Designing a minibinder for an OmpA-like domain

The target is an OmpA-like domain-containing protein from Acetobacteraceae: MPALPVARLLGPLVLLAACQRVPPPAPPLPQAFPIVAAPQPPAAPAPAYTERRILVSIRFGFGDFSIRPESIPVLNALVEALNDARLRGVAYEINGHTDLRGNFAYNISLSYLRAKAVSDYLRSHGVMSPPIRAQGFGPLQLLYPQRPFSPENRRVEIVALGPLMTR

The starting design is a minibinder of 79 residues: MNLLFYLVLKKLAKQLGEEDIFEEFKKDIGVSDIDRFTETEEEYEEMKKQMKEWAKKKKSKNKSSPFLSIFVEVFVDEE

Structure prediction before any mutation:
């Protein structure tokens, strides 16, 4: 749904927040950056978990996998939280995502690179337990399916897992 | 509230020197230290709703708070 009634403007006078809600069409993604295959799952079966909860969501710029400065305080707080003794043995994933722009293979690689950037940051800043996995979902799990091009879809989610399901 | 999420907010407030706003969050939402990290989907969605309402009200009164700015951007979806 468009955020603003396109056919109804309050005339030429702009009151206060006459912001355009509709961005221009996404440019094509002809970016010449390396397409990196998503990491292969381990040969051993992955553990089964009954619960997953998003702890933190970190947003990214268009076509970008650099950690934004605004995200640094949150990531540092996450490092301290993940190292808390009360959370010993908590399993977590790092999942990268894109919006719907661009082709699928490109977006899988980009989302993986986003997840890797966050994983590398946590490790280099002292997280004691590595994530179960860092992976890219491309556009397959949009935060806002009704707004598939929205910047909020370009994100990494840090997801806690539990309890472990025995097989 | 998820224990890991609670700890992230607590550590964030400490890093920003805004522990007083975090204490208000705990009081207004009714959150205490929690010793488990899982919650049902229903509990999770209800907490997000409560956080959204709290953040909107508190932000209007504390427009210059870095903690609240990050809180809204990272933890609460605007609708």
């Amino acid at each position: 749904m468009p955020a603003l009634p396109v056919a109804r403007l309050l005339g030429p006078l702009v009151l206060l927040a006459a912001c355009q809600r509709v961005p221009p069409p996404a440019p094509p993604l002809p970016q010449a950056f390396p397409i990196v295959a998503a990491p292969q799952p381990p040969a051993a079966p992955a553990p089964a978990y009954t619960e997953r909860r998003i702890l933190v969501s970190i947003r990214f710029g268009f076509g970008d996998f650099s950690i934004r400065p605004e995200s640094i305080p949150v990531l540092n707080a996450l490092v301290e939280a993940l190292n808390d003794a009360r959370l010993r043995g908590v399993a977590y994933e790092i999942n990268g995502h894109t919006d719907l722009r661009g082709n699928f293979a490109y977006n899988i690689s980009l989302s993986y690179l986003r997840a890797k950037a966050v994983s590398d940051y946590l490790r280099s800043h002292g997280v004691m337990s590595p994530p179960i996995r860092a992976q890219g979902f491309g556009p397959l799990q949009l935060l806002y399916p009704q707004r598939p091009f929205s910047p909020e879809n370009r994100r990494v989610e840090i997801v806690a897992l539990g309890p472990l399901m025995t097989r | 509230m998820n224990l890991l999420f609670y700890l992230v907010l607590k550590k964030l407030a400490k890093q920003l020197g805004e522990e007083d706003i975090f204490e208000e969050f705990k009081k207004d939402i009714g959150v205490s230290d929690i010793d488990r990290f899982t919650e049902t989907e229903e509990e999770y969605e209800e907490m997000k709703k409560q956080m959204k309402e709290w953040a909107k009200k508190k932000k209007s009164k504390n427009k210059s708070s870095p903690f609240l700015s990050i809180f809204v951007e990272v933890f609460v979806d605007e609708e």

The site spans a target helix running through P73, A77 and A81, the following loop with R86 and L87, and a neighboring strand that includes R53, L55 and V56. The binder's first helix lies along the target helix, its middle loop and third helix approach target R53, and its fourth helix and tail sit near target V56 and Y144.

All structures and binding effects here are computed, not measured. In each round a script makes substitutions in the working design, the best so far, and only improvements are carried forward.

What happens with K11N in the first helix and F75N in the tail? Predicted affinity rises, and both are kept. N11 stays against target A77 and E80, as the lysine does, and adds a hydrogen bond to the A77 backbone. Position 75 gives up target V56 as the binder shifts. The new bond may help seat the helix, though neither substitution is tested alone.

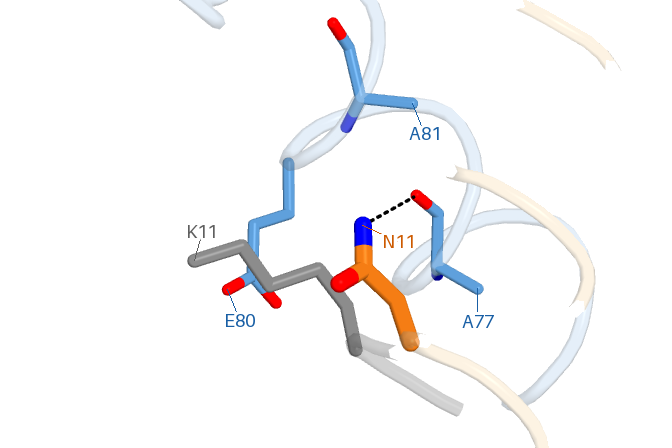
K11N beside target A77, E80 and A81, with the old side chain gray, the new one orange and target residues blue. In every panel, a dashed line is a polar contact in that particular model; only those that persist from model to model count as bonds in the text.

How about L3Q in the first helix with E39F in the middle loop? The variant is far less likely to bind, by the model, and cannot be placed reliably. L3 rests against target R86 and L87, while E39 has no stable partner at this stage. Losing leucine's hydrophobic cover is a plausible cause, but the phenylalanine could also interfere.

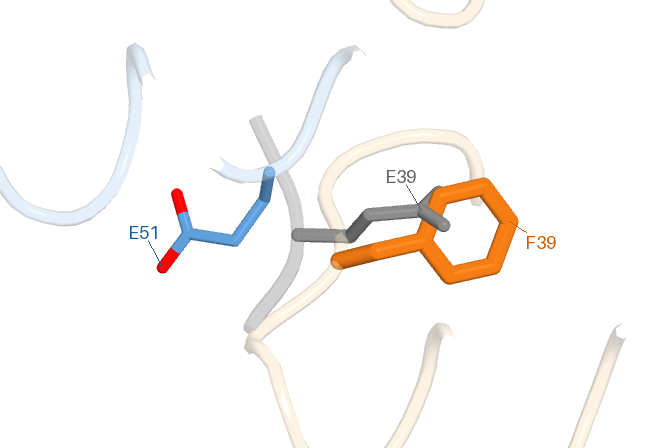
E39F near target E51, overlaid on the earlier pose.

What do V8L and I70F do in the first and fourth helices? They are predicted to boost binding and join the working design. V8 touches target L78, whereas the longer leucine also reaches A77. F70 settles against target V74, which the isoleucine only grazes. Larger nonpolar side chains seem to fill the space along the target helix better.

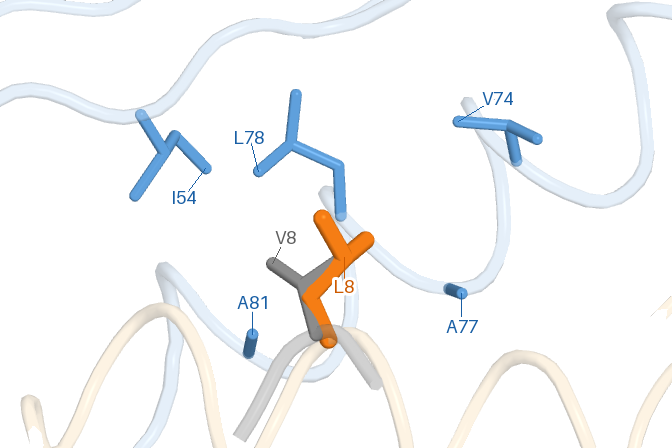
V8L with target V74, A77, L78 and A81.

What follows from L4D and L7M, both in the first helix? Predicted affinity falls sharply, and no dependable complex emerges. L4 sits among target I54, L82, L87 and Y92, and L7 lies against target A81 and D84. Burying a charged aspartate in that greasy pocket is probably the larger cost.

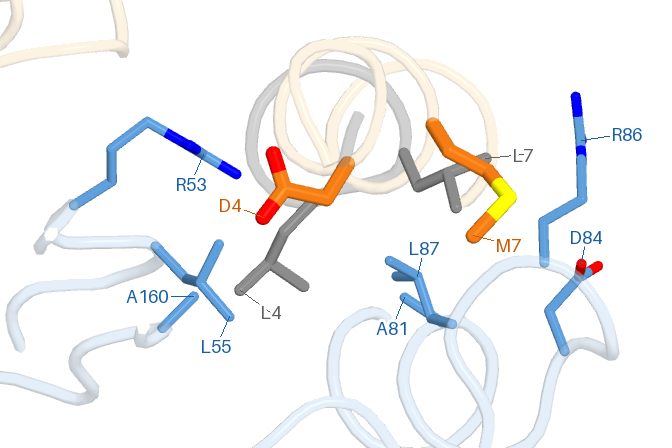
L4D and L7M near target L55, A81, D84 and L87.

How does the same helix take F5D and L16Y? Predicted affinity is about unchanged, so neither is adopted. Position 5 goes from leaning on target I54 to brushing L55, while tyrosine keeps leucine's contact with target P73. The binder shifts, and new contacts, such as L8 with target V56, may offset the losses.

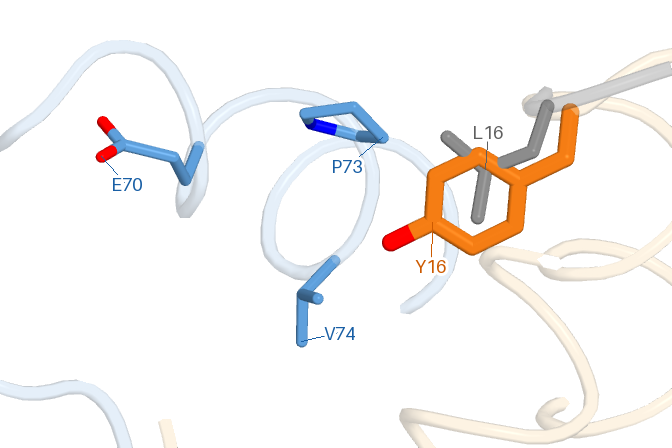
L16Y beside target E70, P73 and V74.

What about F37K in the middle loop and N75Y in the tail? Binding is predicted to stay much the same. Position 37 loses a backbone hydrogen bond to target R52 and contact with L164, and position 75 remains peripheral. A new salt bridge between binder D33 and target R86 may compensate.

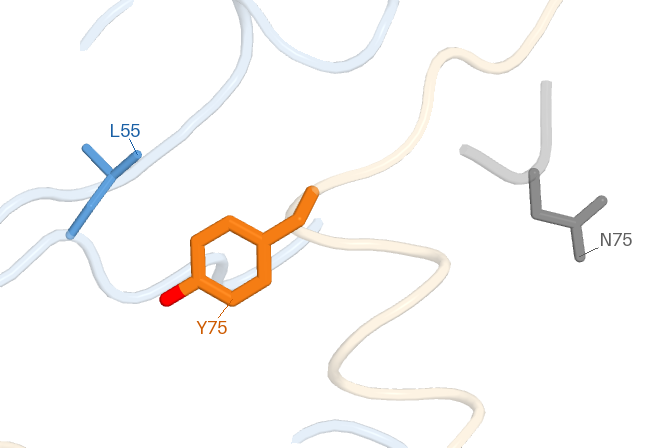
N75Y near target L55, with the old binder overlaid on the new pose.

What comes of V74L in the binder's fourth helix and V76L in its tail? Predicted affinity holds roughly level. Position 74 moves from target E152 to V56, a more natural partner for a hydrocarbon side chain, but binder L4 and F5 lose target I54. Neither residue at 76 makes a lasting contact.

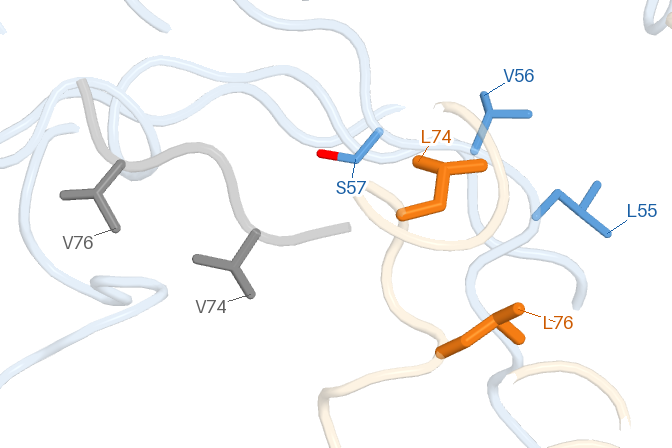
V74L and V76L near target L55, V56 and S57, with the old binder overlaid on the new pose.

How do L3V and Q15K fare, near opposite ends of the first helix? They are predicted to diminish binding greatly. Valine still meets target R86 and L87. Position 15 leaves target P73 and forms a salt bridge with E80, while binder K14 loses its own bridge to that glutamate. This looks like an exchange of partners, and the contacts do not explain so large a drop.

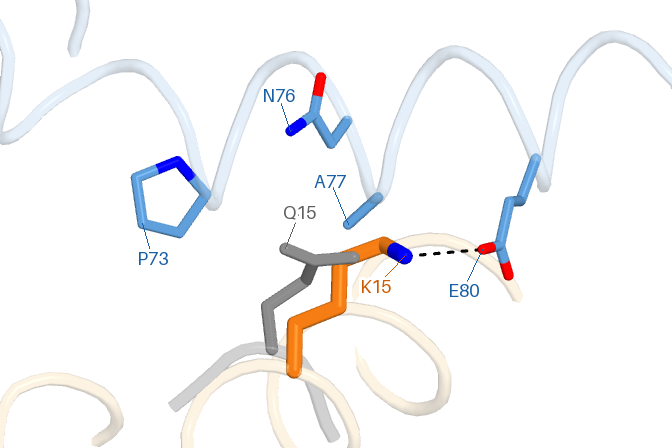
Q15K with target P73, N76, A77 and E80.

What is the effect of N11H and V74G? By the model, the variant is about as likely to bind. Histidine loses asparagine's hydrogen bond to target A77 but adds contact with A81. Glycine gives up target E152 and bonds to S57 through its backbone. The trades appear to cancel.

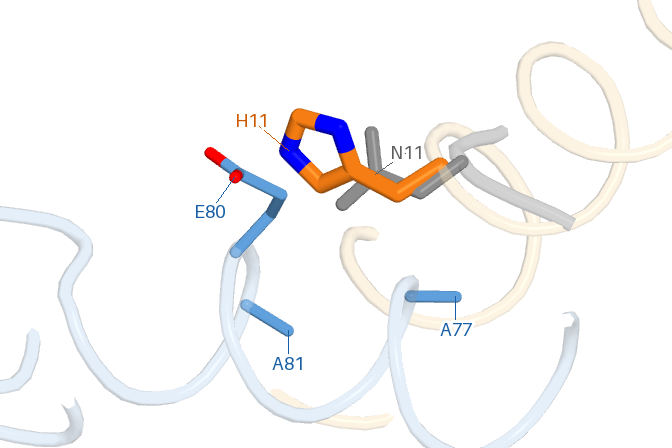
N11H beside target A77, E80 and A81.

What if the first helix takes F5L, L7K and L12F together? Predicted affinity falls steeply, leaving the binder's placement uncertain. In the working design, F5 meets target I54, L7 meets target A81 and D84, and L12 covers target P73 and V74. A partly buried lysine or a crowded phenylalanine could unseat the helix, but their effects cannot be separated.

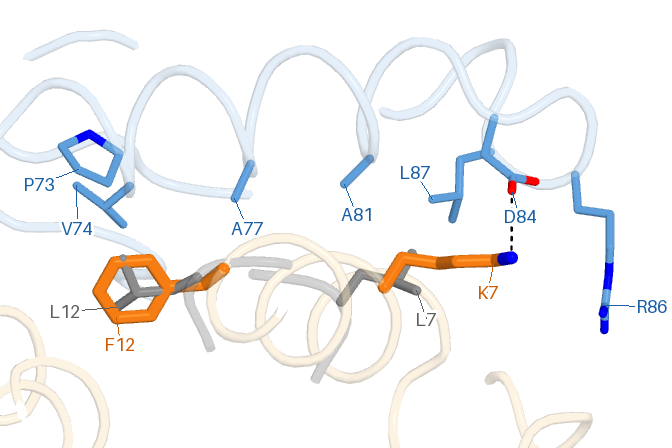
L7K and L12F near target P73, V74, A81 and D84.

Where do T38W in the middle loop and V76F in the tail lead? The design is more likely to bind, by the model, and both are retained. Threonine only skims target R52, whereas tryptophan spreads across target E51, R53, A160, L161, G162 and P163. Binder L4 and L8 also pick up target L55. Since F76 finds no stable partner, the broad indole ring is the likelier contributor.

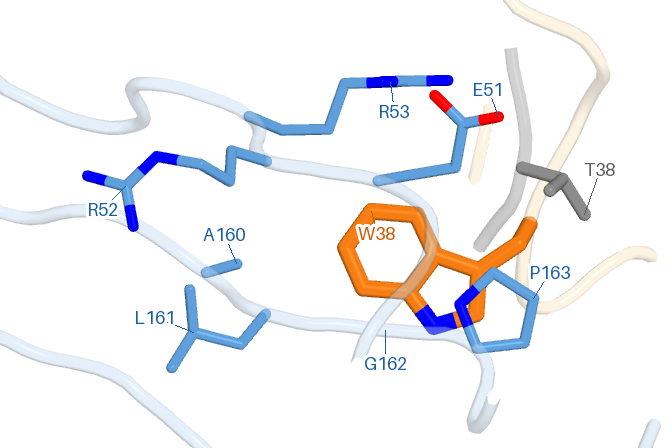
T38W among target E51, R53, A160, L161 and G162.

How does F37K do alongside E73D in the fourth helix? Predicted affinity rises, and the pair enters the working design. Position 37 releases target L87 and V90, while position 73 still only grazes target R59. Elsewhere, binder D33 forms a salt bridge with target R86, and binder T40 and Y44 gain hydrogen bonds to target R53 and I54, respectively. The benefit may be indirect and depend on context, since the earlier pairing with F37K makes little difference.

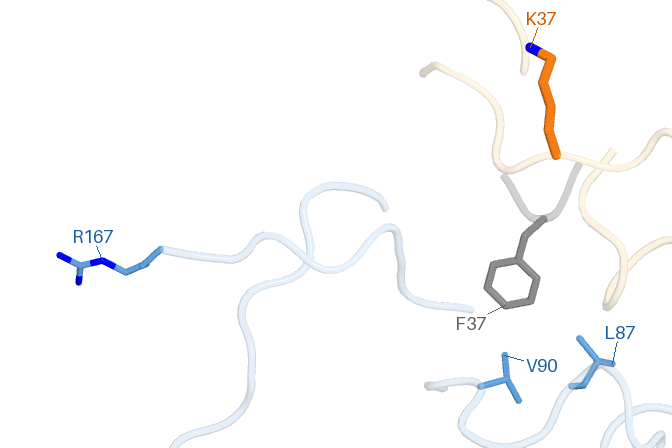
F37K near target L87, V90 and R167.

What about W38E with V74G? This pair is predicted to diminish binding. Glutamate hardly reaches target Y49 and R52, forfeiting tryptophan's broad footprint and its hydrogen bond to the backbone of target G162. Glycine loses target S57, and the first helix slips off target L55. V74G is tolerated in an earlier round, so suspicion falls on W38E.

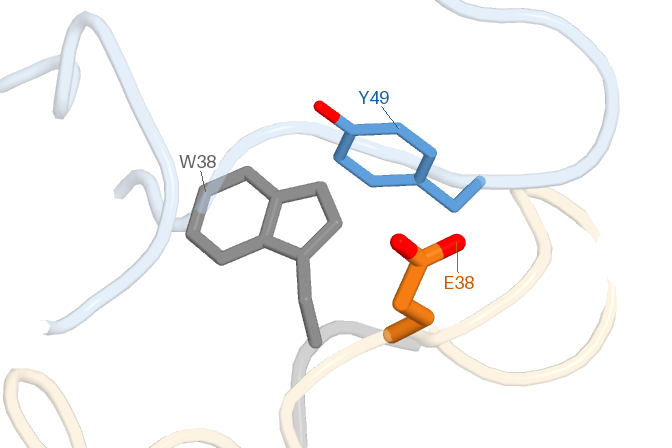
W38E near target Y49, with the old binder overlaid on the new pose.

And W38E with its loop neighbor R36M? Predicted affinity falls. Position 36 has no lasting contact before or after. E38 now makes a salt bridge with target R52, yet the ring's contacts vanish and binder L4, F5 and L8 again leave target L55. A charge pair apparently cannot replace the tryptophan.

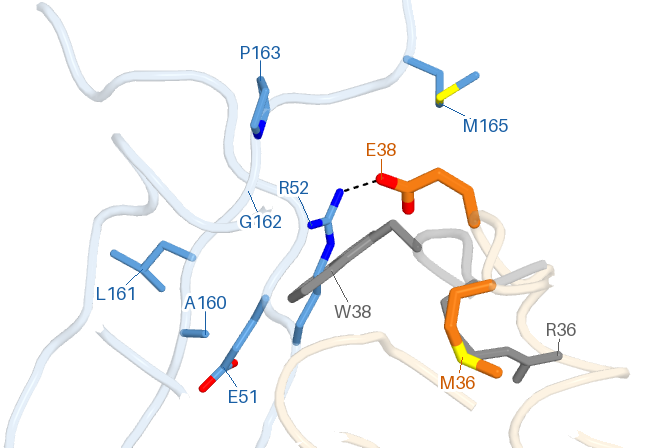
W38E and R36M with target E51, R52, A160 and G162.

What happens when Q15I in the first helix accompanies N75Y and F76P in the tail? Together they are predicted to boost binding, and all are kept. Isoleucine meets the same target residues as glutamine, P73, N76 and A77, with a less polar surface. Y75 stays peripheral, while proline gives position 76 a contact with target L143. Binder D73 also gains a salt bridge to target R59, so several small gains may be adding up.

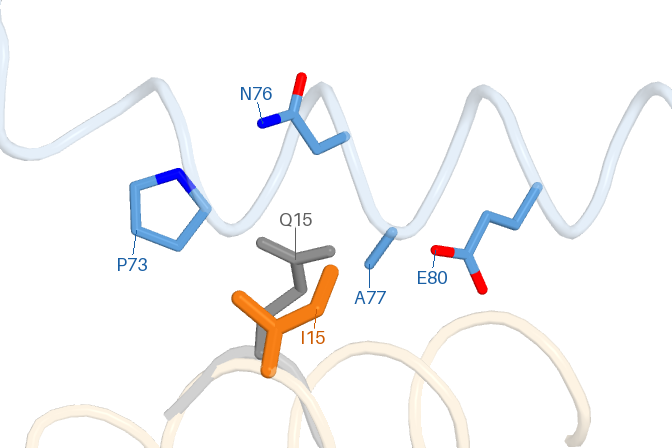
Q15I beside target P73, N76, A77 and E80.

How do E41L in the third helix and V74I in the fourth turn out? The model makes this variant much less likely to bind. Leucine removes a salt bridge with target R53, evidently not repaid by relief from the nearby negative charge of target E51. Position 74 slides from target I54, L55 and V56 to S57, and the first helix loses target L55. Either substitution could drive the shift.

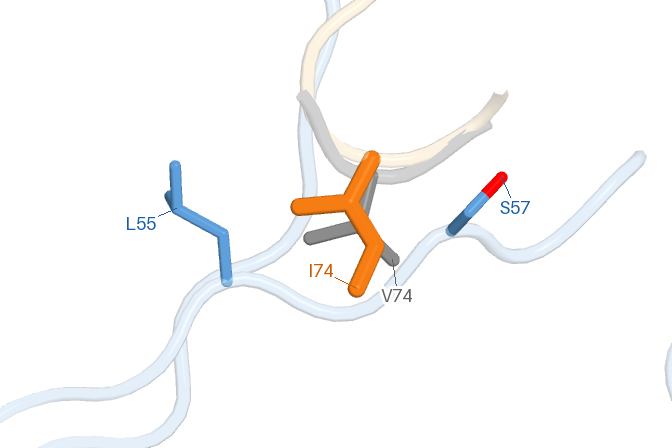
V74I near target L55 and S57, with the old binder overlaid on the new pose.

What do R36F in the middle loop and E79R at the tail's tip bring? Predicted affinity falls a long way. Both positions have little or no contact beforehand, and now F36 touches target R86 and R79 touches target L143. However, R79 sits near positively charged target R155, and binder F5, W38 and V74 each lose contact with part of the site. Repulsion may help push the binder out of place.

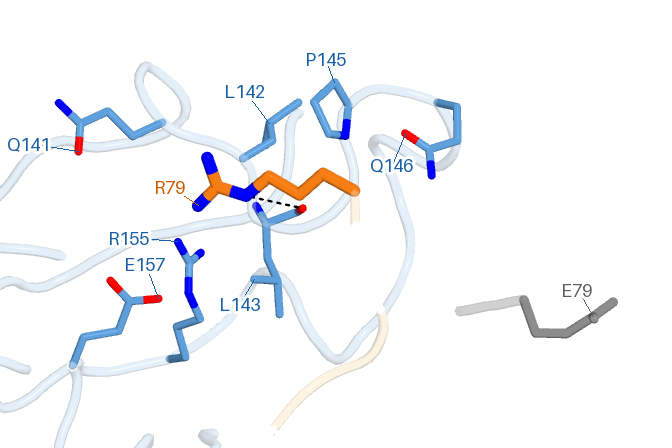
E79R near target L143 and R155, with the old binder overlaid on the new pose.

The best design overall carries V8L, K11N, Q15I, F37K, T38W, I70F, E73D, F75Y and V76P, and is far more likely to bind than the start, by the model, with a confidently predicted interface: MNLLFYLLLKNLAKILGEEDIFEEFKKDIGVSDIDRKWETEEEYEEMKKQMKEWAKKKKSKNKSSPFLSFFVDVYPDEE

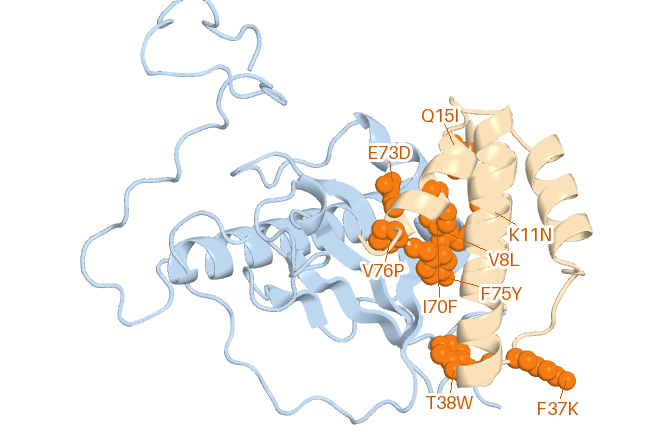
The final complex, with the target pale blue, the binder pale orange and side chains that differ from the start as orange spheres.

The predictions favor a nonpolar face on the binder's first helix: leucines at 3, 4, 7, 8 and 12 and isoleucine at 15, covering the target from P73 to L87 and reaching target L55. Within that face, N11 supplies a hydrogen bond to the target backbone.

They also favor a large aromatic at 38 beside target A160 and G162, and acidic residues at 39 and 41 for target R53, with Y44 alongside. The fourth helix offers hydrophobic F70 and V74 to target V56 and acidic D73 to target R59, while the tail's P76 meets target L143.

By the model, the things to avoid are charge at 4 or 7, glutamate at 38, loss of the acid at 41 and a positive tail tip near target R155. Replacing L3 also looks risky. Each of these is an inference from substitutions made in groups, and a new salt bridge is no guarantee of higher predicted affinity.